The target is a DUF6473 domain-containing protein from Rhodobacterales.

Target sequence: MDMRPVAGSELEYFPCRYGASKLVFRGPQKRLQGDYVVVLGGTETYGRFVEDPYPELLEEATGCEMVNLGYPNAGIDVFLSDETVIAAAKGARLVILQVPGALNLSNRFYTVHARRNDRFLRATPMLQAVFPEVDFTEFNFTRHLVGALAARAPERFALIRDELRKVWVARMNLLSATIDRKVLLAWIGTRRADEPAEALDDGGPAFVTRRMIDRLRGRIVDMVEVPFRPVEPSEDMVYGEAERGAARLLPGADTHRRLAEALAPQVLETLRRDATQSFSVSSGTTVKRSPTRP

Starting minibinder sequence: MSEEQEKQFEESFEFIKSFSKESPVLAYKFGGDTEKLRKILKERFLENREKVLEAIKMYKEGEPSAHSALEEIFE

Folding the sequences together gives this model.
Amino acid sequence: MDMRPVAGSELEYFPCRYGASKLVFRGPQKRLQGDYVVVLGGTETYGRFVEDPYPELLEEATGCEMVNLGYPNAGIDVFLSDETVIAAAKGARLVILQVPGALNLSNRFYTVHARRNDRFLRATPMLQAVFPEVDFTEFNFTRHLVGALAARAPERFALIRDELRKVWVARMNLLSATIDRKVLLAWIGTRRADEPAEALDDGGPAFVTRRMIDRLRGRIVDMVEVPFRPVEPSEDMVYGEAERGAARLLPGADTHRRLAEALAPQVLETLRRDATQSFSVSSGTTVKRSPTRP
Amino acid sequence: MSEEQEKQFEESFEFIKSFSKESPVLAYKFGGDTEKLRKILKERFLENREKVLEAIKMYKEGEPSAHSALEEIFE
Repeated sequence: MDMRPVAGSELEYFPCRYGASKLVFRGPQKRLQGDYVVVLGGTETYGRFVEDPYPELLEEATGCEMVNLGYPNAGIDVFLSDETVIAAAKGARLVILQVPGALNLSNRFYTVHARRNDRFLRATPMLQAVFPEVDFTEFNFTRHLVGALAARAPERFALIRDELRKVWVARMNLLSATIDRKVLLAWIGTRRADEPAEALDDGGPAFVTRRMIDRLRGRIVDMVEVPFRPVEPSEDMVYGEAERGAARLLPGADTHRRLAEALAPQVLETLRRDATQSFSVSSGTTVKRSPTRP
Repeated sequence: MSEEQEKQFEESFEFIKSFSKESPVLAYKFGGDTEKLRKILKERFLENREKVLEAIKMYKEGEPSAHSALEEIFE
């Protein structure tokens, strides 16, 4: 018997918006003034079914304001295309970026929606040439498309997977360069980064490998890794019976706590070094604040 | 609507009512106004019943894109 709450099992997300952004984020709303850290990510960062998601726990542990900009099913493009999100990130002391999968990106084979990055819009002529037998009007979302192509012809699908991996590296580097702040990566996935990532069933972040992480450049300072297993939702998650299937796929409160605990010393060390280097300008080795390049 | 379609609609509404509380977009848009939610859902259901039912099915099956699919019903 499922012992989860039946009626009135309600988690308050305090939904909010910032500035002119069309995106709705988890609250409480932050002021974006003074010293703060921005946390970018997807559904796991948004913290569906969890009362205290890792950005909130991290705020408690560090005493530094954490602006939760987790957006369900986000790729990278949703953040790049939102001026308010970019401005908030540029004003932060540090950006924590949940490692996204490689599915939800426009690429040479398909186009995704600019805000709903999991929304498949169209196949390009190149994809149509690789899979001429496929009726692409049957697909609305990237995971369904990619799963069907991989199942139909794994060897042909490898062309798409290789492209997705290349675009992922390029888009992550573009985001990092656009923000021009220190970026600490947060891996909260259903496998470790060094495990196989050739199929969707290998776990998420989809298709992202250790080698791809190693190719990231610029101001990405480190990665904190907390994998989890999508089994039964723990009793520390808040969901109704209809939500059980979705909750099984997401990290529970314990995973969020472990991620916050692992992130906290890295955040504090990064903020300490940034403050120290700001006072020690004569060392001349690193520009830590107010980058001047677009 | 047929009697079966009316039953499908009512089941869909009860599900969507629950989902609307956890979806930040829908919670922000509707603010708990279940009559407004019902009215708009009925319009969308009559326009494209299969879209509504498929989104709900995706959610119950744990598909990650179900969240987006459900929110798109109300765009």

All structures and changes in binding described here are computed predictions, not measurements.

## Variant 1: E22->S

Binder E22, in helix 1, forms a salt bridge with target R48 and lies against F49 and E243. With serine here, predicted affinity increases sharply. S22 rests against target Y13, and the gain probably comes from removing a negative charge beside E243, even at the cost of the salt bridge. This variant becomes the parent.

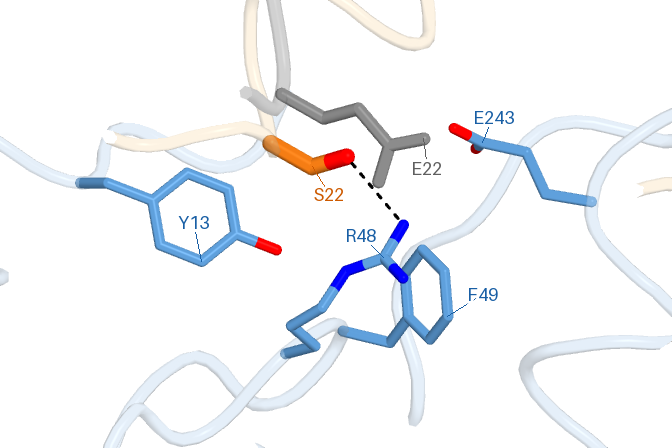
E22->S near target Y13, R48, F49 and E243, with the old side chain gray, the new one orange and target residues blue. Throughout, dashed lines are the polar contacts of just the one model drawn; only those that persist from model to model count as bonds in the text.

## Variant 2: V25->D

In helix 2, binder V25 only grazes target V24 and Y71. The variant far outperforms the parent in silico. D25 hydrogen-bonds to target Y71 and forms a salt bridge with R116, apparently using polar partners that valine could not. The mutation is carried forward.

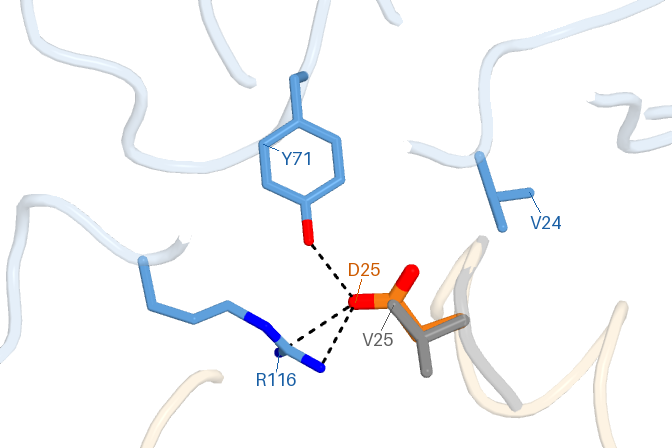
V25->D with target V24, Y71 and R116.

## Variant 3: A27->I, Y28->I, Y59->R

Binder A27 brushes target P15, while Y28 lies across target P15, C16, R17 and V24. Binder Y59, in helix 4, hydrogen-bonds to target R48 and E243 and contacts A246.

This combination ranks far lower and is dropped. Both isoleucines touch target P15, but I28 misses C16 and R17. R59 pairs with target E243 yet brings positive charge close to R48. Reduced packing and repulsion may both contribute.

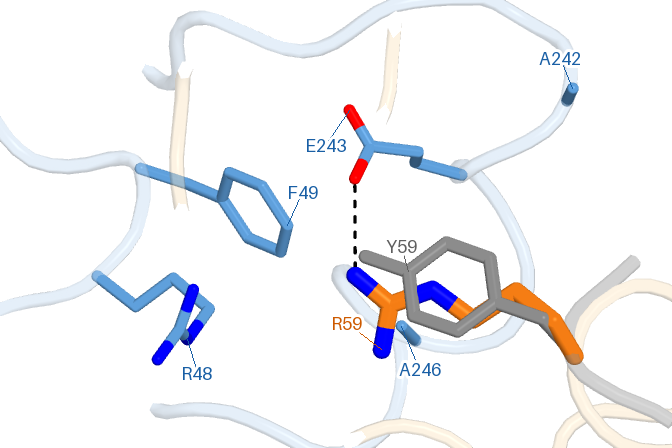
Y59->R with target R48, E243 and A246.

## Variant 4: P24->A, D25->Q, Y28->L

Binder P24 nestles against target V24, Y46 and P72, D25 engages target Y71 and R116, and Y28 covers the patch around target P15. Predicted affinity decreases steeply, so the parent stays. The variant cannot be placed reliably on the target, leaving no contacts to interpret. Weakening several helix 2 interactions at once is a plausible cause.

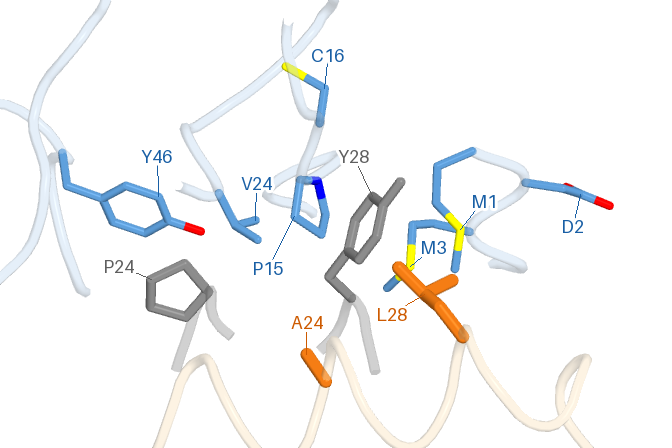
Y28->L and P24->A, laid onto the parent's pose, near target P15, C16, V24 and Y46.

## Variant 5: D25->P

Binder D25 supplies the hydrogen bond to target Y71 and the salt bridge to R116. Proline underperforms it in silico by a wide margin and is not kept. P25 makes neither interaction and merely skims target V24. The missing carboxylate likely matters, and proline may also alter the local backbone.

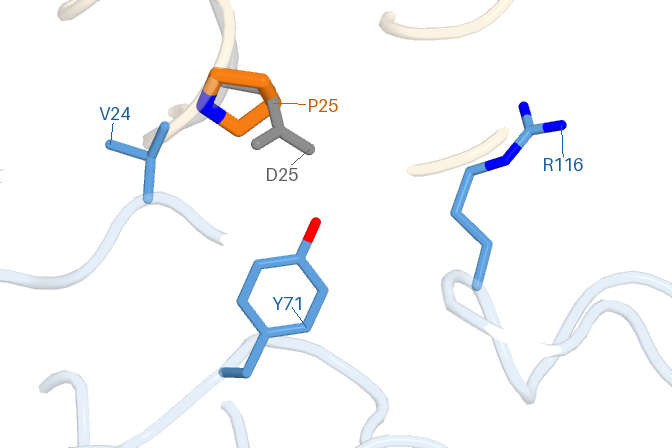
D25->P with target V24, Y71 and R116.

## Variant 6: P24->V, Y28->R, Y59->F, E61->K

Binder P24 and Y28 both contact target V24, Y59 links target R48 and E243, and E61 has no steady partner. The variant ranks far below the parent, which is retained. No dependable binding pose emerges, so the cause is uncertain. Candidates include the lost hydroxyl at binder position 59 and a positive charge at position 28, near target R17.

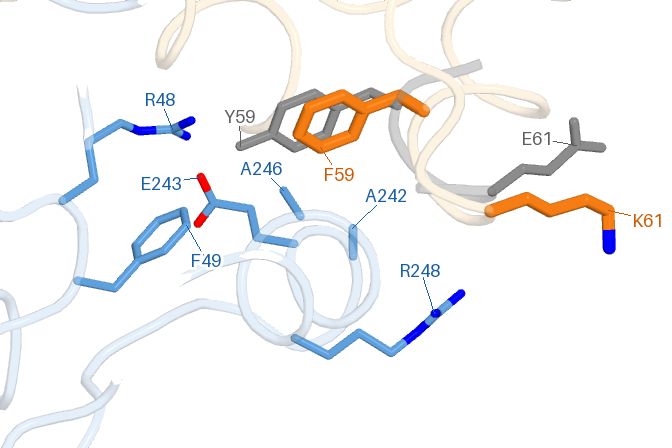
Y59->F and E61->K, laid onto the parent's pose, near target R48, E243, A246 and R248.

## Variant 7: D25->P, Y59->D, A69->G

Binder D25 holds target Y71 and R116, Y59 bonds to target R48 and E243, and A69, in helix 5, rests on target F141. A large decrease in predicted affinity follows, and the set is discarded. P25 and G69 make only glancing contacts, and D59 makes no lasting one. D25->P is very costly alone, so the effect of the other two mutations is unclear.

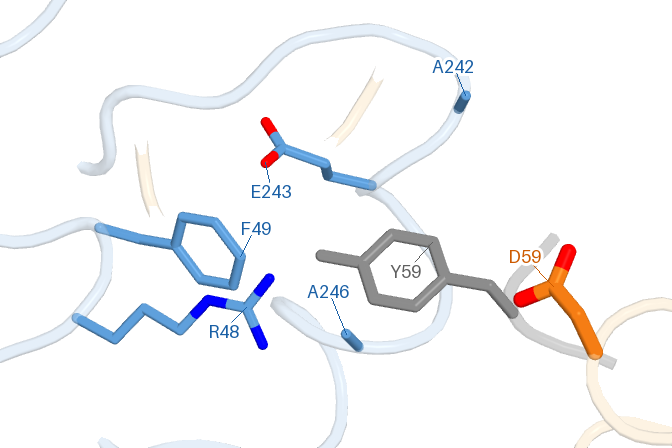
Y59->D with target R48, E243 and A246.

## Variant 8: K21->L, A27->R, E71->L, E72->A

Binder K21 and E71 form salt bridges with target E10 and R116, respectively. Binder A27 lightly touches target P15, as E72 does target R119 and F141.

The variant underperforms in silico, leaving the parent in place. R27 gains a salt bridge to target E12, but L21 only grazes the target, and L71 leans on R116 without a charge to offer. The new ion pair may not repay those lost.

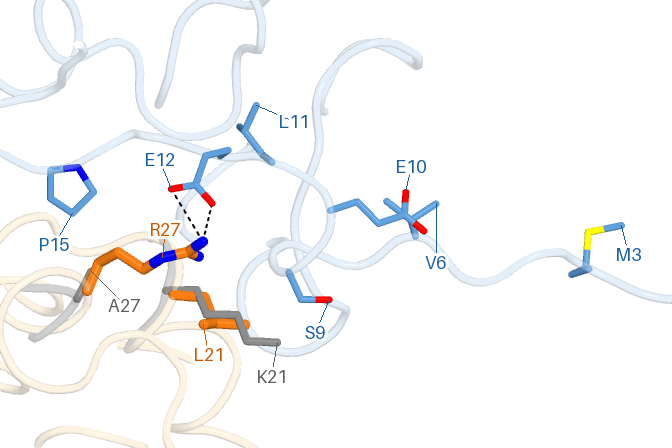
A27->R and K21->L with target S9, E10, E12 and P15.

## Variant 9: S68->T

Binder S68, in helix 5, hydrogen-bonds to target D118 and R119 and touches F141. Predicted affinity is essentially unchanged, and the parent keeps serine. T68 preserves the D118 bond and F141 contact, adding packing against target R116 but giving up the R119 bond. These changes seem to cancel.

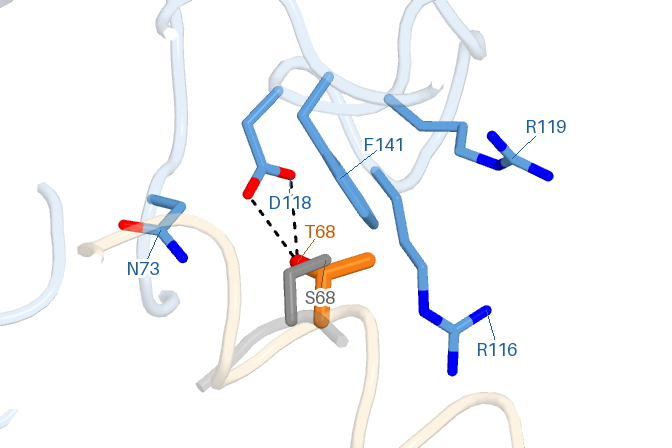
S68->T with target R116, D118, R119 and F141.

## Variant 10: Y28->P

Binder Y28 spans target P15, C16, R17 and V24. The proline variant ranks much lower and is set aside. P28 reaches only target V24. Losing the broad aromatic surface probably hurts, and proline may also distort helix 2, since it lacks a backbone hydrogen-bond donor.

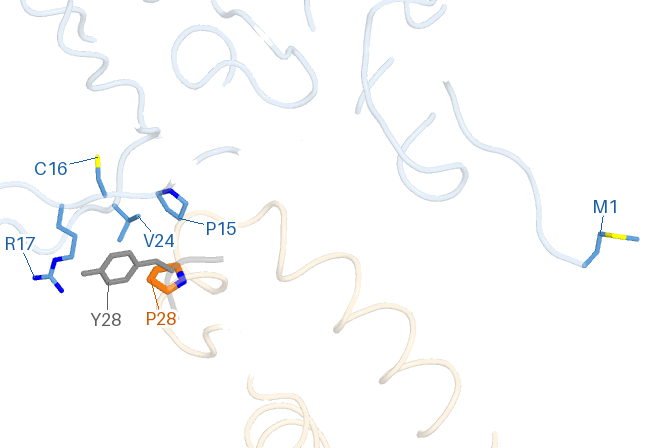
Y28->P with target P15, C16, R17 and V24.

## Variant 11: Q8->E, D25->V, Y28->W, S68->T

Binder Q8 has no stable target contact. D25 engages target Y71 and R116, Y28 covers the target P15 patch, and S68 bonds to target D118 and R119.

The variant ranks about level with the parent and does not replace it. E8 stays unengaged, V25 loses the polar contacts, W28 covers the same target residues as tyrosine, and T68 keeps the D118 bond. Valine ranks far below aspartate in variant 2, so something here presumably compensates. Tryptophan's larger ring is a candidate, but it is not tested alone.

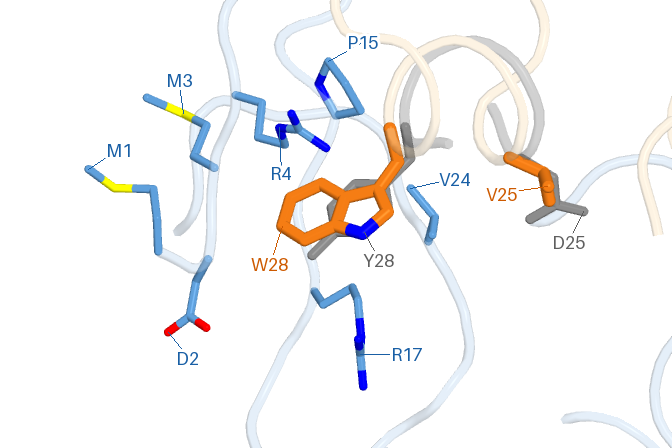
Y28->W and D25->V with target R4, P15, R17 and V24.

## Variant 12: S68->Q

The small binder S68 sits among target D118, R119 and F141. With glutamine, predicted affinity decreases greatly, and serine stays. Q68 still bonds to target D118, but binder D25 and E71 lose their salt bridges to target R116, and E75 loses its bridge to R119. The longer side chain may disturb these arginines more than threonine does.

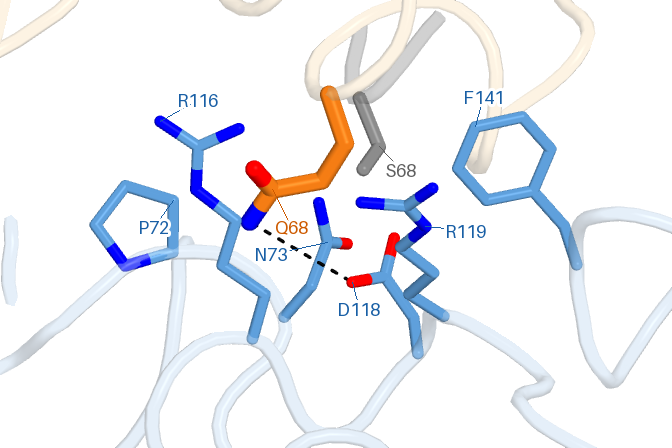
S68->Q with target R116, D118, R119 and F141.

## Variant 13: K60->I, E63->D, E75->D

Binder K60 lies against target A242. In the binder's loops, E63 has no steady partner and E75 pairs with target R116 and R119.

The variant outperforms the parent in silico and takes its place. D63 hydrogen-bonds to target H144, D75 retains the R116 bridge, and I60 hardly reaches the target. Elsewhere, binder M58 gains contact with target F141, while D25 loses its salt bridge. The H144 bond could explain the gain, though no mutation is isolated.

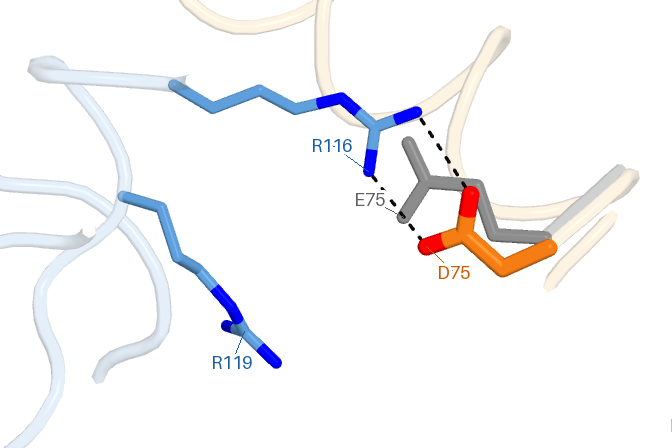
E75->D with target R116 and R119.

## Variant 14: S2->T, F15->V, K21->Y, S68->T

Binder S2 makes no steady contact, F15 rests on target A242, and K21 now only skims target S9 and Y13. Binder S68 bonds to target D118 and touches F141.

Predicted affinity increases, and all four mutations are kept. T2 remains unengaged, V15 still meets A242, and T68 adds contact with target R116. Y21 lies along target V6, G8 and S9, while binder Y28 and G31 gain hydrogen bonds to target R4 and A7, respectively. Closer engagement of this N-terminal loop may be responsible, but the credit cannot be divided.

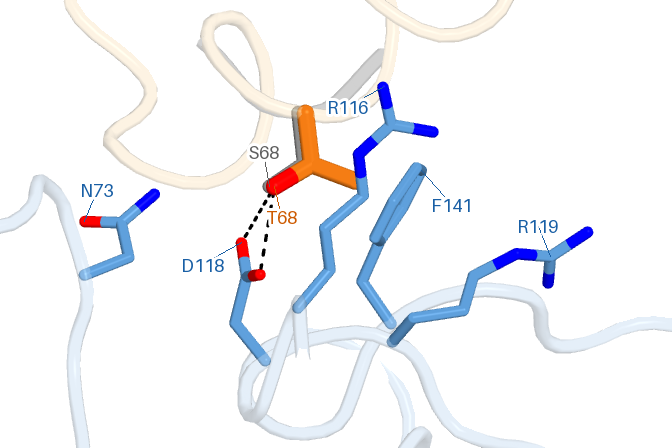
S68->T with target N73, R116, D118 and F141.

## Final design

Variant 14 is the best overall and ranks far higher than the start in predicted binding. It carries S2->T, F15->V, K21->Y, E22->S, V25->D, K60->I, E63->D, S68->T and E75->D.

Final sequence: MTEEQEKQFEESFEVIKSFSYSSPDLAYKFGGDTEKLRKILKERFLENREKVLEAIKMYIEGDPSAHTALEEIFD

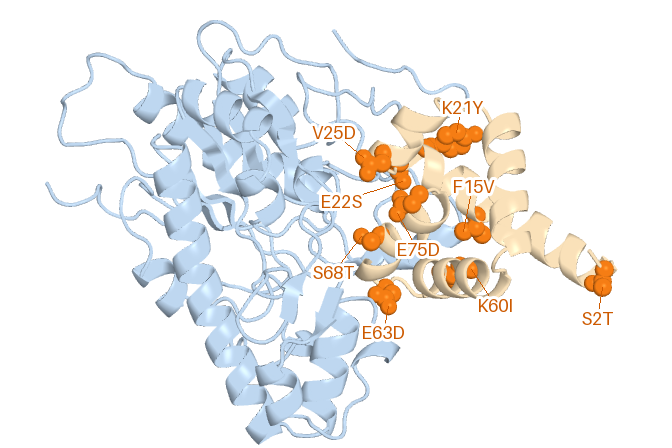
The final complex, with the target pale blue, the binder pale orange and side chains that differ from the start as orange spheres.

## What the predictions favor

The clearest preferences are for small, neutral serine over glutamate at binder position 22, near target E243, and for aspartate at 25, facing target Y71. Valine at 25 keeps pace only alongside other mutations. The predictions also favor a large aromatic at binder position 28, covering target P15, R17 and V24. Binder P24, against target V24, Y46 and P72, and Y59, against target E243 and A246, appear worth keeping, although they are changed only in combinations.

In helix 5, binder position 68 suits a short hydroxyl side chain, serine or threonine, bonded to target D118. Nearby, binder acids at 71, 72 and 75 complement target R116 and R119. Binder D63 and Y21 extend the modelled interface to target H144 and the N-terminal loop, with support only from grouped mutations.

The predictions argue against proline at binder position 25 or 28, a long side chain such as glutamine at 68, and a negative charge at 22 beside target E243.